Designing a minibinder against endoribonuclease YbeY

The target, YbeY from an unclassified gammaproteobacterium: MLLDIIWYKALSKLTKKNLKIMKIELINNHFKKIPEPFKKSEVVKLVDRVLEKIDYKNLENKQINIKYTSEEEMKMLNEKFYKKQGVTNVLAFSNFLEFAEEEEQLIGEIAICIKEIEREAKLYKKKLETRLKHMIVHGVLHLLGFDHKKKSEQIEMEKLENDIISSCLNEAPY

The starting 82-residue binder: MDEVVIEVDGRRIRLRLKKSSERRLNFEYVGDKPLGKLSDEVKDEIEERVAEELSKEYEVIDMSLISKPRLIVHVKVRRKRR

Structure prediction before any mutation:
């Protein structure tokens, strides 16, 4: 219904290139400084690891958009698209929404609120890197059709997330 | 179409539609036994057989496949004219 209001503008301005790998577009309109683990090169490495772990075939001309939102943007997205109040750390928007049908290459979009992730890392006494990587992996798996509505699906998804994150960080996200 | 059943490498593979839109179909393997490791040749055949079945109702535009921990097939389609 409403995925496209903010994301259509960002998507329509992006230059596309035929690639033999998964393309990651990182969108940052709000922040002059980005912590090192939030930089594009680190995010690309992480997504590549996810795709390798699940043995994803036919990556050509596929793209995932990741946007670093303000708290106000995240609050608005959460209310509008998920019918929930307040700021959250990550939202995922798959390309199964009707408004994205003309974007053949786009798998989906992930909104990340850096400020909320920083707050959570401090609160739970976890490294910022661990929290961010967990949220990105979680969002990417959702875009690719993994779900946690059933208990068995939740266990499977958590196992994947743990395997991927532990290999990178020496710290389990769960 | 809620389900695609194909035969590959002497095995019957049942794929159930889990999520769809006008242009995208996601199928998931629903057999009792895990499929195990799939060779590249078997993956290619799965895609070919799925495309053949879907072509009865759709124009198949693109297909992607996830094989771990289980088989998921993403298909981009366009409905055939009536």
């Amino acid at each position: 219904m409403l995925l496209d209001i903010i994301w259509y503008k960002a998507l329509s301005k992006l230059t596309k290139k035929n690639l033999k790998i998964m393309k990651i577009e990182l969108i940052n309109n709000h922040f002059k400084k980005i912590p090192e683990p939030f930089k594009k090169s680190e995010v690309v490495k992480l997504v590549d690891r996810v795709l390798e772990k699940i043995d994803y075939k036919n990556l050509e001309n596929k793209q995932i958009n990741i946007k670093y939102t303000s708290e106000e943007e995240m609050k608005m997205l959460n209310e509008k698209f998920y019918k929930k109040q307040g700021v959250t750390n990550v939202l995922a928007f798959s390309n199964f929404l009707e408004f994205a049908e003309e974007e053949e290459q786009l798998i989906g979009e992930i909104a990340i609120c850096i400020k909320e992730i920083e707050r959570e890392a401090k609160l739970y006494k976890k490294k910022l890197e661990t929290r961010l990587k967990h949220m990105i992996v979680h969002g990417v798996l959702h875009l690719l059709g993994f779900d946690h509505k059933k208990k068995s699906e939740q266990i499977e998804m958590e196992k994947l997330e743990n395997d991927i994150i532990s290999s990178c960080l020496n710290e389990a996200p769960y | 179409m809620d389900e695609v059943v194909i035969e590959v490498d002497g095995r019957r593979i049942r794929l159930r539609l889990k999520k769809s839109s006008e242009r995208r179909l996601n199928f998931e393997y629903v057999g009792d036994k895990p499929l195990g490791k799939l060779s590249d040749e078997v993956k290619d055949e799965i895609e070919e057989r799925v495309a053949e079945e879907l072509s009865k109702e759709y124009e198949v535009i693109d297909m992607s496949l996830i094989s771990k921990p289980r088989l998921i097939v993403h298909v981009k389609v366009r409905r055939k004219r009536r």

Initially, a binder strand pairs with the target's backbone around Lys57. Nearby, the target offers nonpolar side chains (Ile54, Tyr56, Phe96, Leu144, Phe146) and charged ones (Asp55, Lys62, Glu101, Glu156). All structures and binding effects here come from computation, not laboratory tests. Each mutant swaps binder residues in the parent sequence, the best design so far.

1. What do K19Q, L65A and K76A do to affinity for the target? Prediction: They lower it sharply. In the parent sequence, Lys19 rests on target Phe96, Leu65 pairs its backbone with target Lys57, and Lys76 forms a salt bridge with target Glu104. The mutant has no reliable pose, so the loss cannot be traced to one swap.

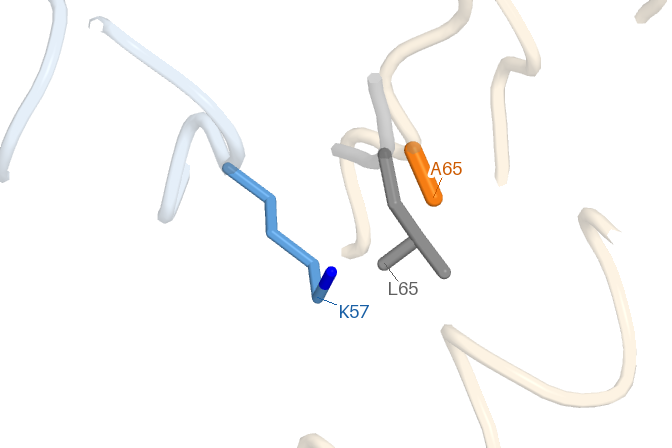
L65A near target Lys57, with the old side chain gray, the new one orange and target residues blue. Dashes in these pictures mark polar contacts in a single prediction; the description keeps to bonds found in a majority of the models.

2. Would L65E and P69R compromise the binder's hold? Prediction: Yes, severely. No dependable pose emerges. Binder Pro69 normally sits against target Phe146 and Glu156, and its rigid ring may shape that loop. Replacing binder Leu65 again may also matter, perhaps because its side chain supports the pairing strand.

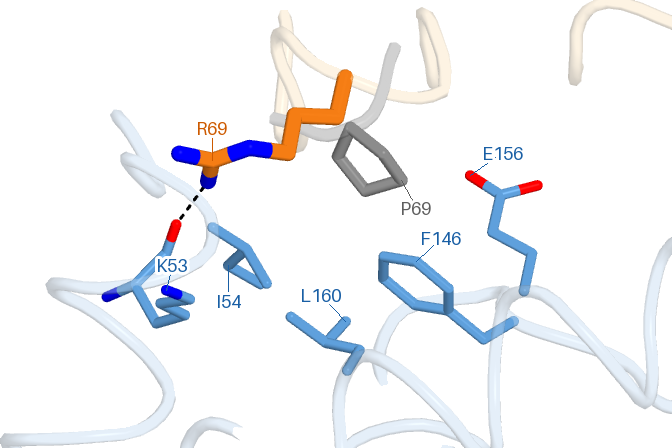
P69R with target Lys53, Ile54, Phe146, Glu156 and Leu160.

3. Should R24Y, E47D and I61V count as a gain-of-binding mutant? Prediction: No, binding is about neutral. Tyr24 only grazes the target, giving up arginine's hydrogen bond to target Asn95. Asp47 keeps the salt bridge to target Lys57, and binder position 61 contributes little either way. The parent sequence stays.

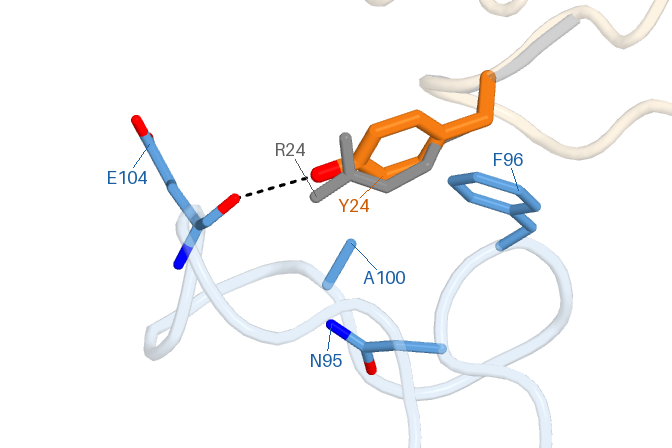
R24Y with target Asn95, Phe96, Ala100 and Glu104, the old binder overlaid on the new pose.

4. What happens to binding with R23K and E28M? Prediction: It improves. The pose shifts, and the salt bridge from binder loop position 23 moves from target Glu101 to Glu102. Strand residue Met28 brushes target Gly145, Phe146, Asp147 and Glu153, where glutamate made no stable contact. Removing a negative charge near those acids may help. Both swaps carry forward.

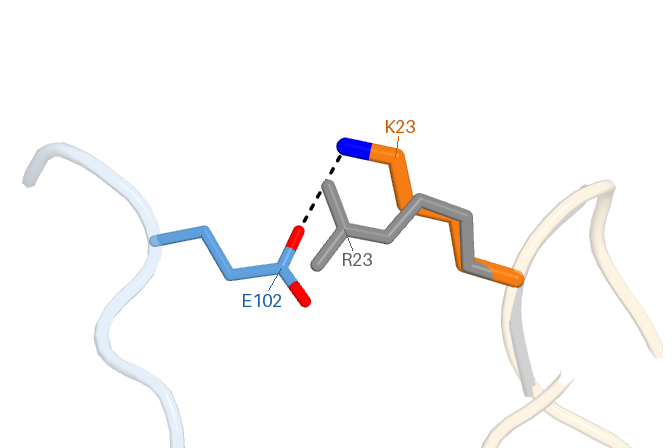
R23K with target Glu102, the old binder overlaid on the new pose.

5. Are N26M, D44Y and E48I an upgrade over the parent sequence? Prediction: No, a downgrade. Met26 lies against target Phe96 and Gly145, where asparagine only skimmed Ser94 and Asn95. But on the binder's helix, Tyr44 forfeits the salt bridge to target Lys57, and neither it nor Ile48 finds a partner. Binder Arg24 also loses hydrogen bonds.

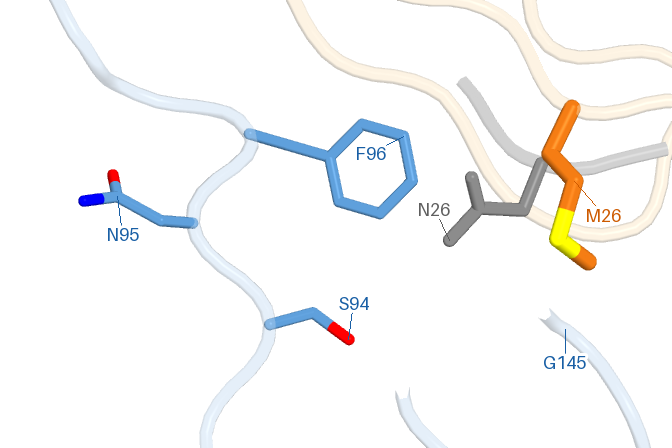
N26M with target Ser94, Asn95, Phe96 and Gly145.

6. What do L25G and S67A do to affinity? Prediction: They leave it roughly unchanged. Binder position 25 has no lasting contact before or after. Ala67 trades serine's side-chain hydrogen bond to target Asp55 for packing and keeps the backbone bond, suggesting the hydroxyl is dispensable. Neither swap is adopted here.

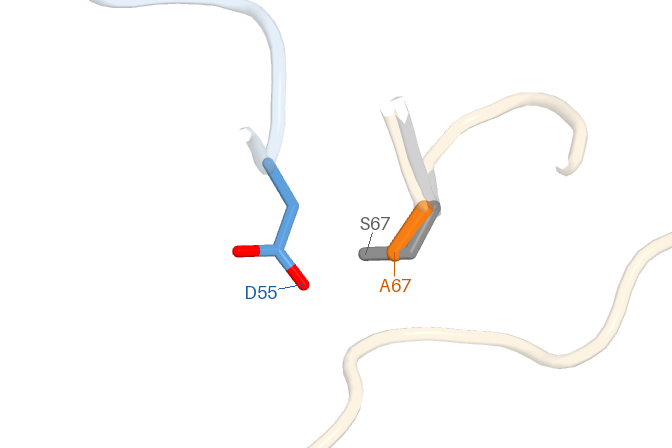
S67A with target Asp55.

7. Would D44W and E47W compromise the hold? Prediction: Yes, it loosens. Both binder acids lose their salt bridges to target Lys57. In a shifted pose, Trp44 meets target Tyr8 and Ser12, and Trp47 meets target Leu59, but these bulky rings apparently do not repay the loss.

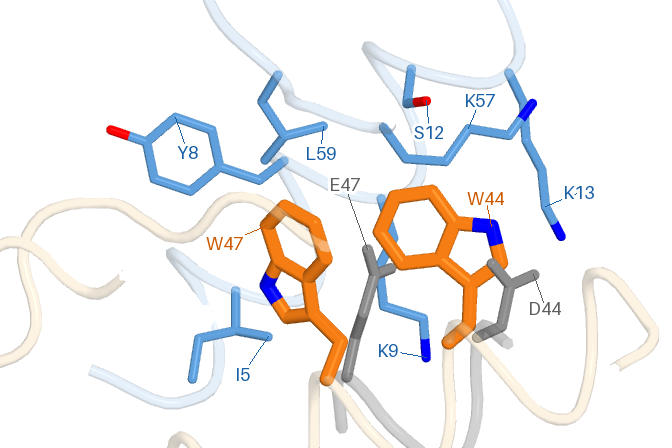
D44W and E47W with target Tyr8, Ser12, Lys57, Leu59 and neighbors.

8. Should R24T, D44Y and E48I count as a gain-of-binding mutant? Prediction: No, it loses much of its binding. In the parent sequence, Arg24 hydrogen-bonds to the target's backbone at Ser94, Leu106 and Ile107 and pairs with target Glu102. Threonine lacks that reach and charge, and Tyr44 cannot form aspartate's salt bridge. Without a trustworthy pose, the cause remains uncertain.

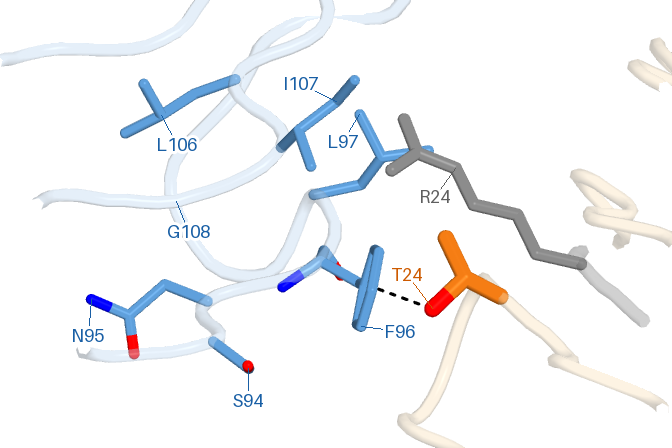
R24T with target Ser94, Leu97, Leu106, Ile107 and neighbors.

9. What happens to binding with R70K and I72V? Prediction: It gets much weaker. Lys70 pairs with target Glu153 instead of Glu156, while the shorter Val72 keeps target Gly145 but loses Phe146. Even conservative swaps seem to disturb the fit here.

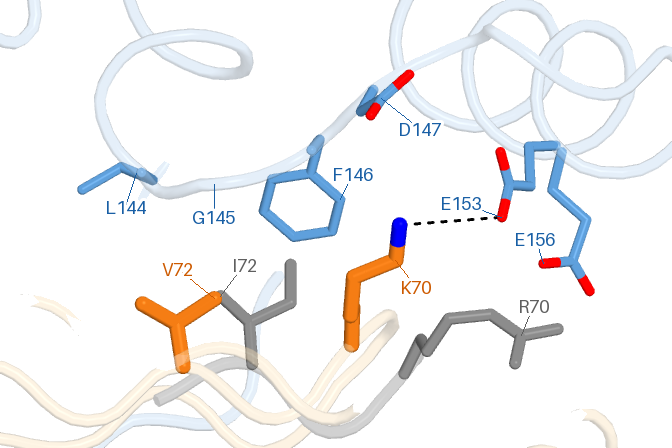
R70K and I72V with target Gly145, Phe146, Glu153, Glu156 and neighbors.

10. Are D44E and R70Y an upgrade? Prediction: No, a steep downgrade. Glu44 scarcely reaches target Lys57, and Tyr70 scarcely reaches target Glu156, so both salt bridges go. Together with mutant 9, this suggests Arg70 matters, although it is never swapped alone.

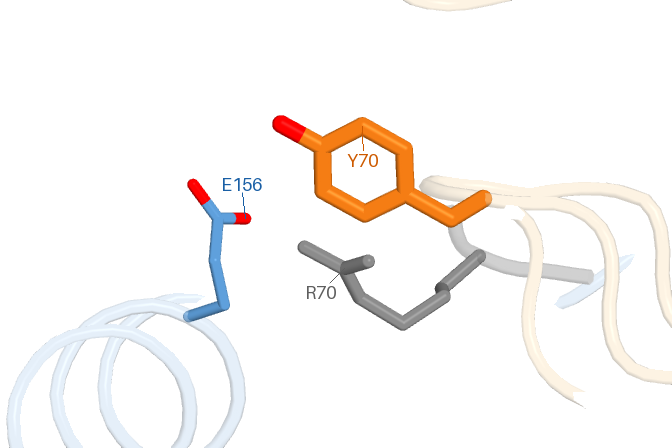
R70Y with target Glu156.

11. What do M28F, D62E and R78K do to affinity? Prediction: They lower it. The pose moves and Phe28 settles on target Gly145. Binder Glu62 keeps the salt bridge to target Lys62, but loses a hydrogen bond to target Asn58 and approaches target Glu104, which may repel it. Binder position 78 stays out of contact.

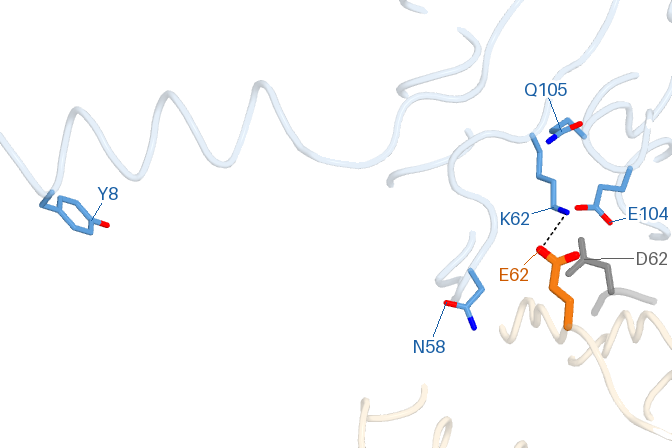
D62E with target Tyr8, Asn58, Lys62, Glu104 and Gln105.

12. Would R24T, L25G and D44Y compromise the hold? Prediction: Unlikely; it should tighten. In a new pose, Thr24 nestles against target Ala100, Glu101 and Glu102 in place of arginine's hydrogen bonds. Binder Lys18 pairs with target Asp147, and binder Lys19 regains target Phe96. Gly25 and Tyr44 make no persistent contact. This differs from mutant 8 only at positions 25 and 48, so glycine's flexibility may help the shortened loop side chain settle. All three swaps carry forward.

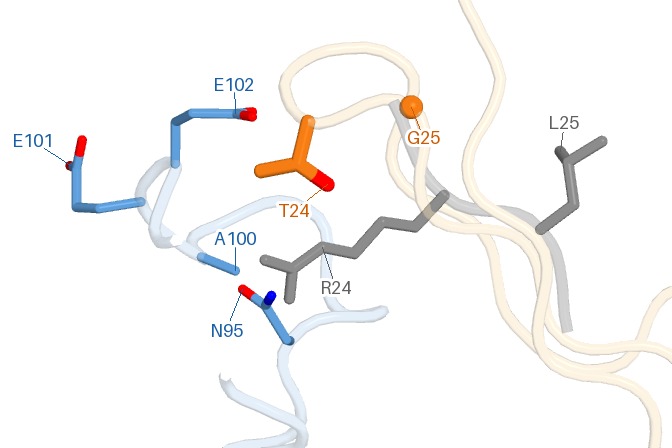
R24T and L25G with target Asn95, Ala100, Glu101 and Glu102, the old binder overlaid on the new pose.

13. Should K43R and I66M count as a gain-of-binding mutant? Prediction: No, binding falls steeply. Arg43 hydrogen-bonds to target Asn58 but loses lysine's salt bridge to target Asp55. Met66 keeps target Ile54 and Leu144 and adds Tyr56, yet loses Leu59 and Phe146. Branched isoleucine may fill this nonpolar patch better.

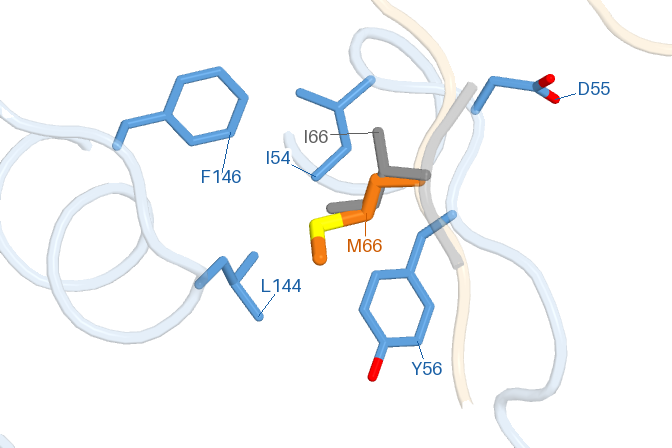
I66M with target Ile54, Asp55, Tyr56, Leu144 and Phe146, the old binder overlaid on the new pose.

14. What happens to binding with N26M, E47L and E48I? Prediction: It improves. Met26 drops a hydrogen bond to target Asn95 but stays on Phe96. As the pose shifts, Leu47 leaves target Lys57 for Leu59, and Ile48 reaches target Trp7 and Ala10, where glutamate had no partner. Binder Asp40 takes over the Lys57 salt bridge. Met26 and Ile48 also appear in mutant 5, so their value seems to depend on context, perhaps a helix face that is now more nonpolar. All three carry forward.

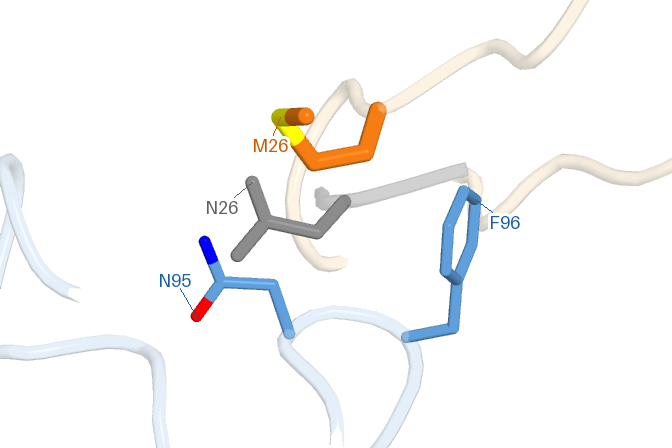
N26M with target Asn95 and Phe96.

15. Are K19W and K23N an upgrade? Prediction: No, a large downgrade. Trp19 loses lysine's contact with target Phe96, and Asn23 loses a faint one with target Glu98. The pose moves, breaking binder Lys18's salt bridge to target Glu153. Removing two positive charges near acidic target surfaces may contribute.

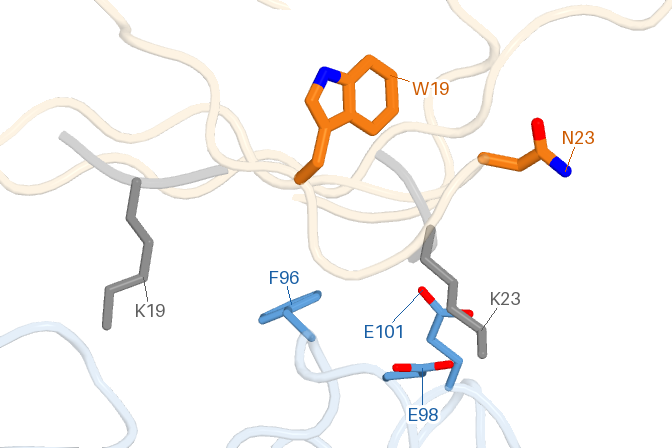
K19W and K23N with target Phe96, Glu98 and Glu101.

The best design is mutant 14, carrying R23K, R24T, L25G, N26M, E28M, D44Y, E47L and E48I. It is predicted to bind far better than the start, with a confidently modelled interface.

Final sequence: MDEVVIEVDGRRIRLRLKKSSEKTGMFMYVGDKPLGKLSDEVKYEILIRVAEELSKEYEVIDMSLISKPRLIVHVKVRRKRR

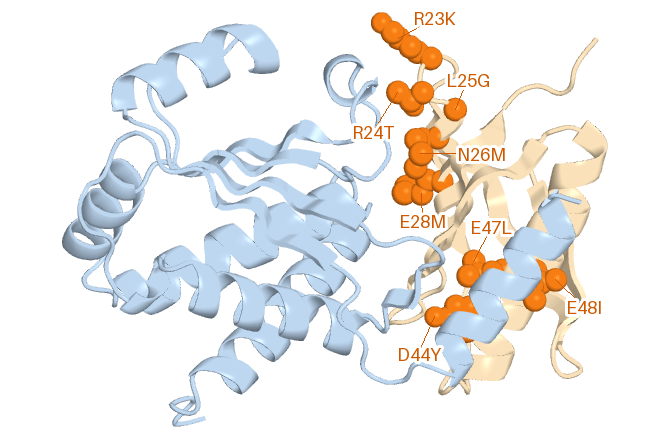
The final complex, target pale blue and binder pale orange, with side chains that differ from the start as orange spheres.

The predictions favor a binder whose Met63, Leu65, Ser67 and Lys68 pair with the target's backbone at Leu59, Lys57 and Ile54. Target Phe146 suits compact nonpolar partners (binder Ile66, Pro69 and Ile72), while target Phe96 and Gly145 take flexible chains (binder Lys19, Met26 and Met28). On the binder's helix, Tyr44, Leu47 and Ile48 cover target Trp7, Ala10, Leu14 and Leu59. Around these patches, complementary charges are favored: binder Lys18 with target Asp147 and Glu153, Asp40 with target Lys57, Lys43 with target Asp55, Asp62 with target Lys62, and Arg70 with target Glu156.

The predictions argue against replacing binder Lys19, Leu65 or Arg70, losing contact with target Phe146, and placing tryptophans at both 44 and 47. Because every mutant combines swaps, these preferences are inferences, and none has been measured.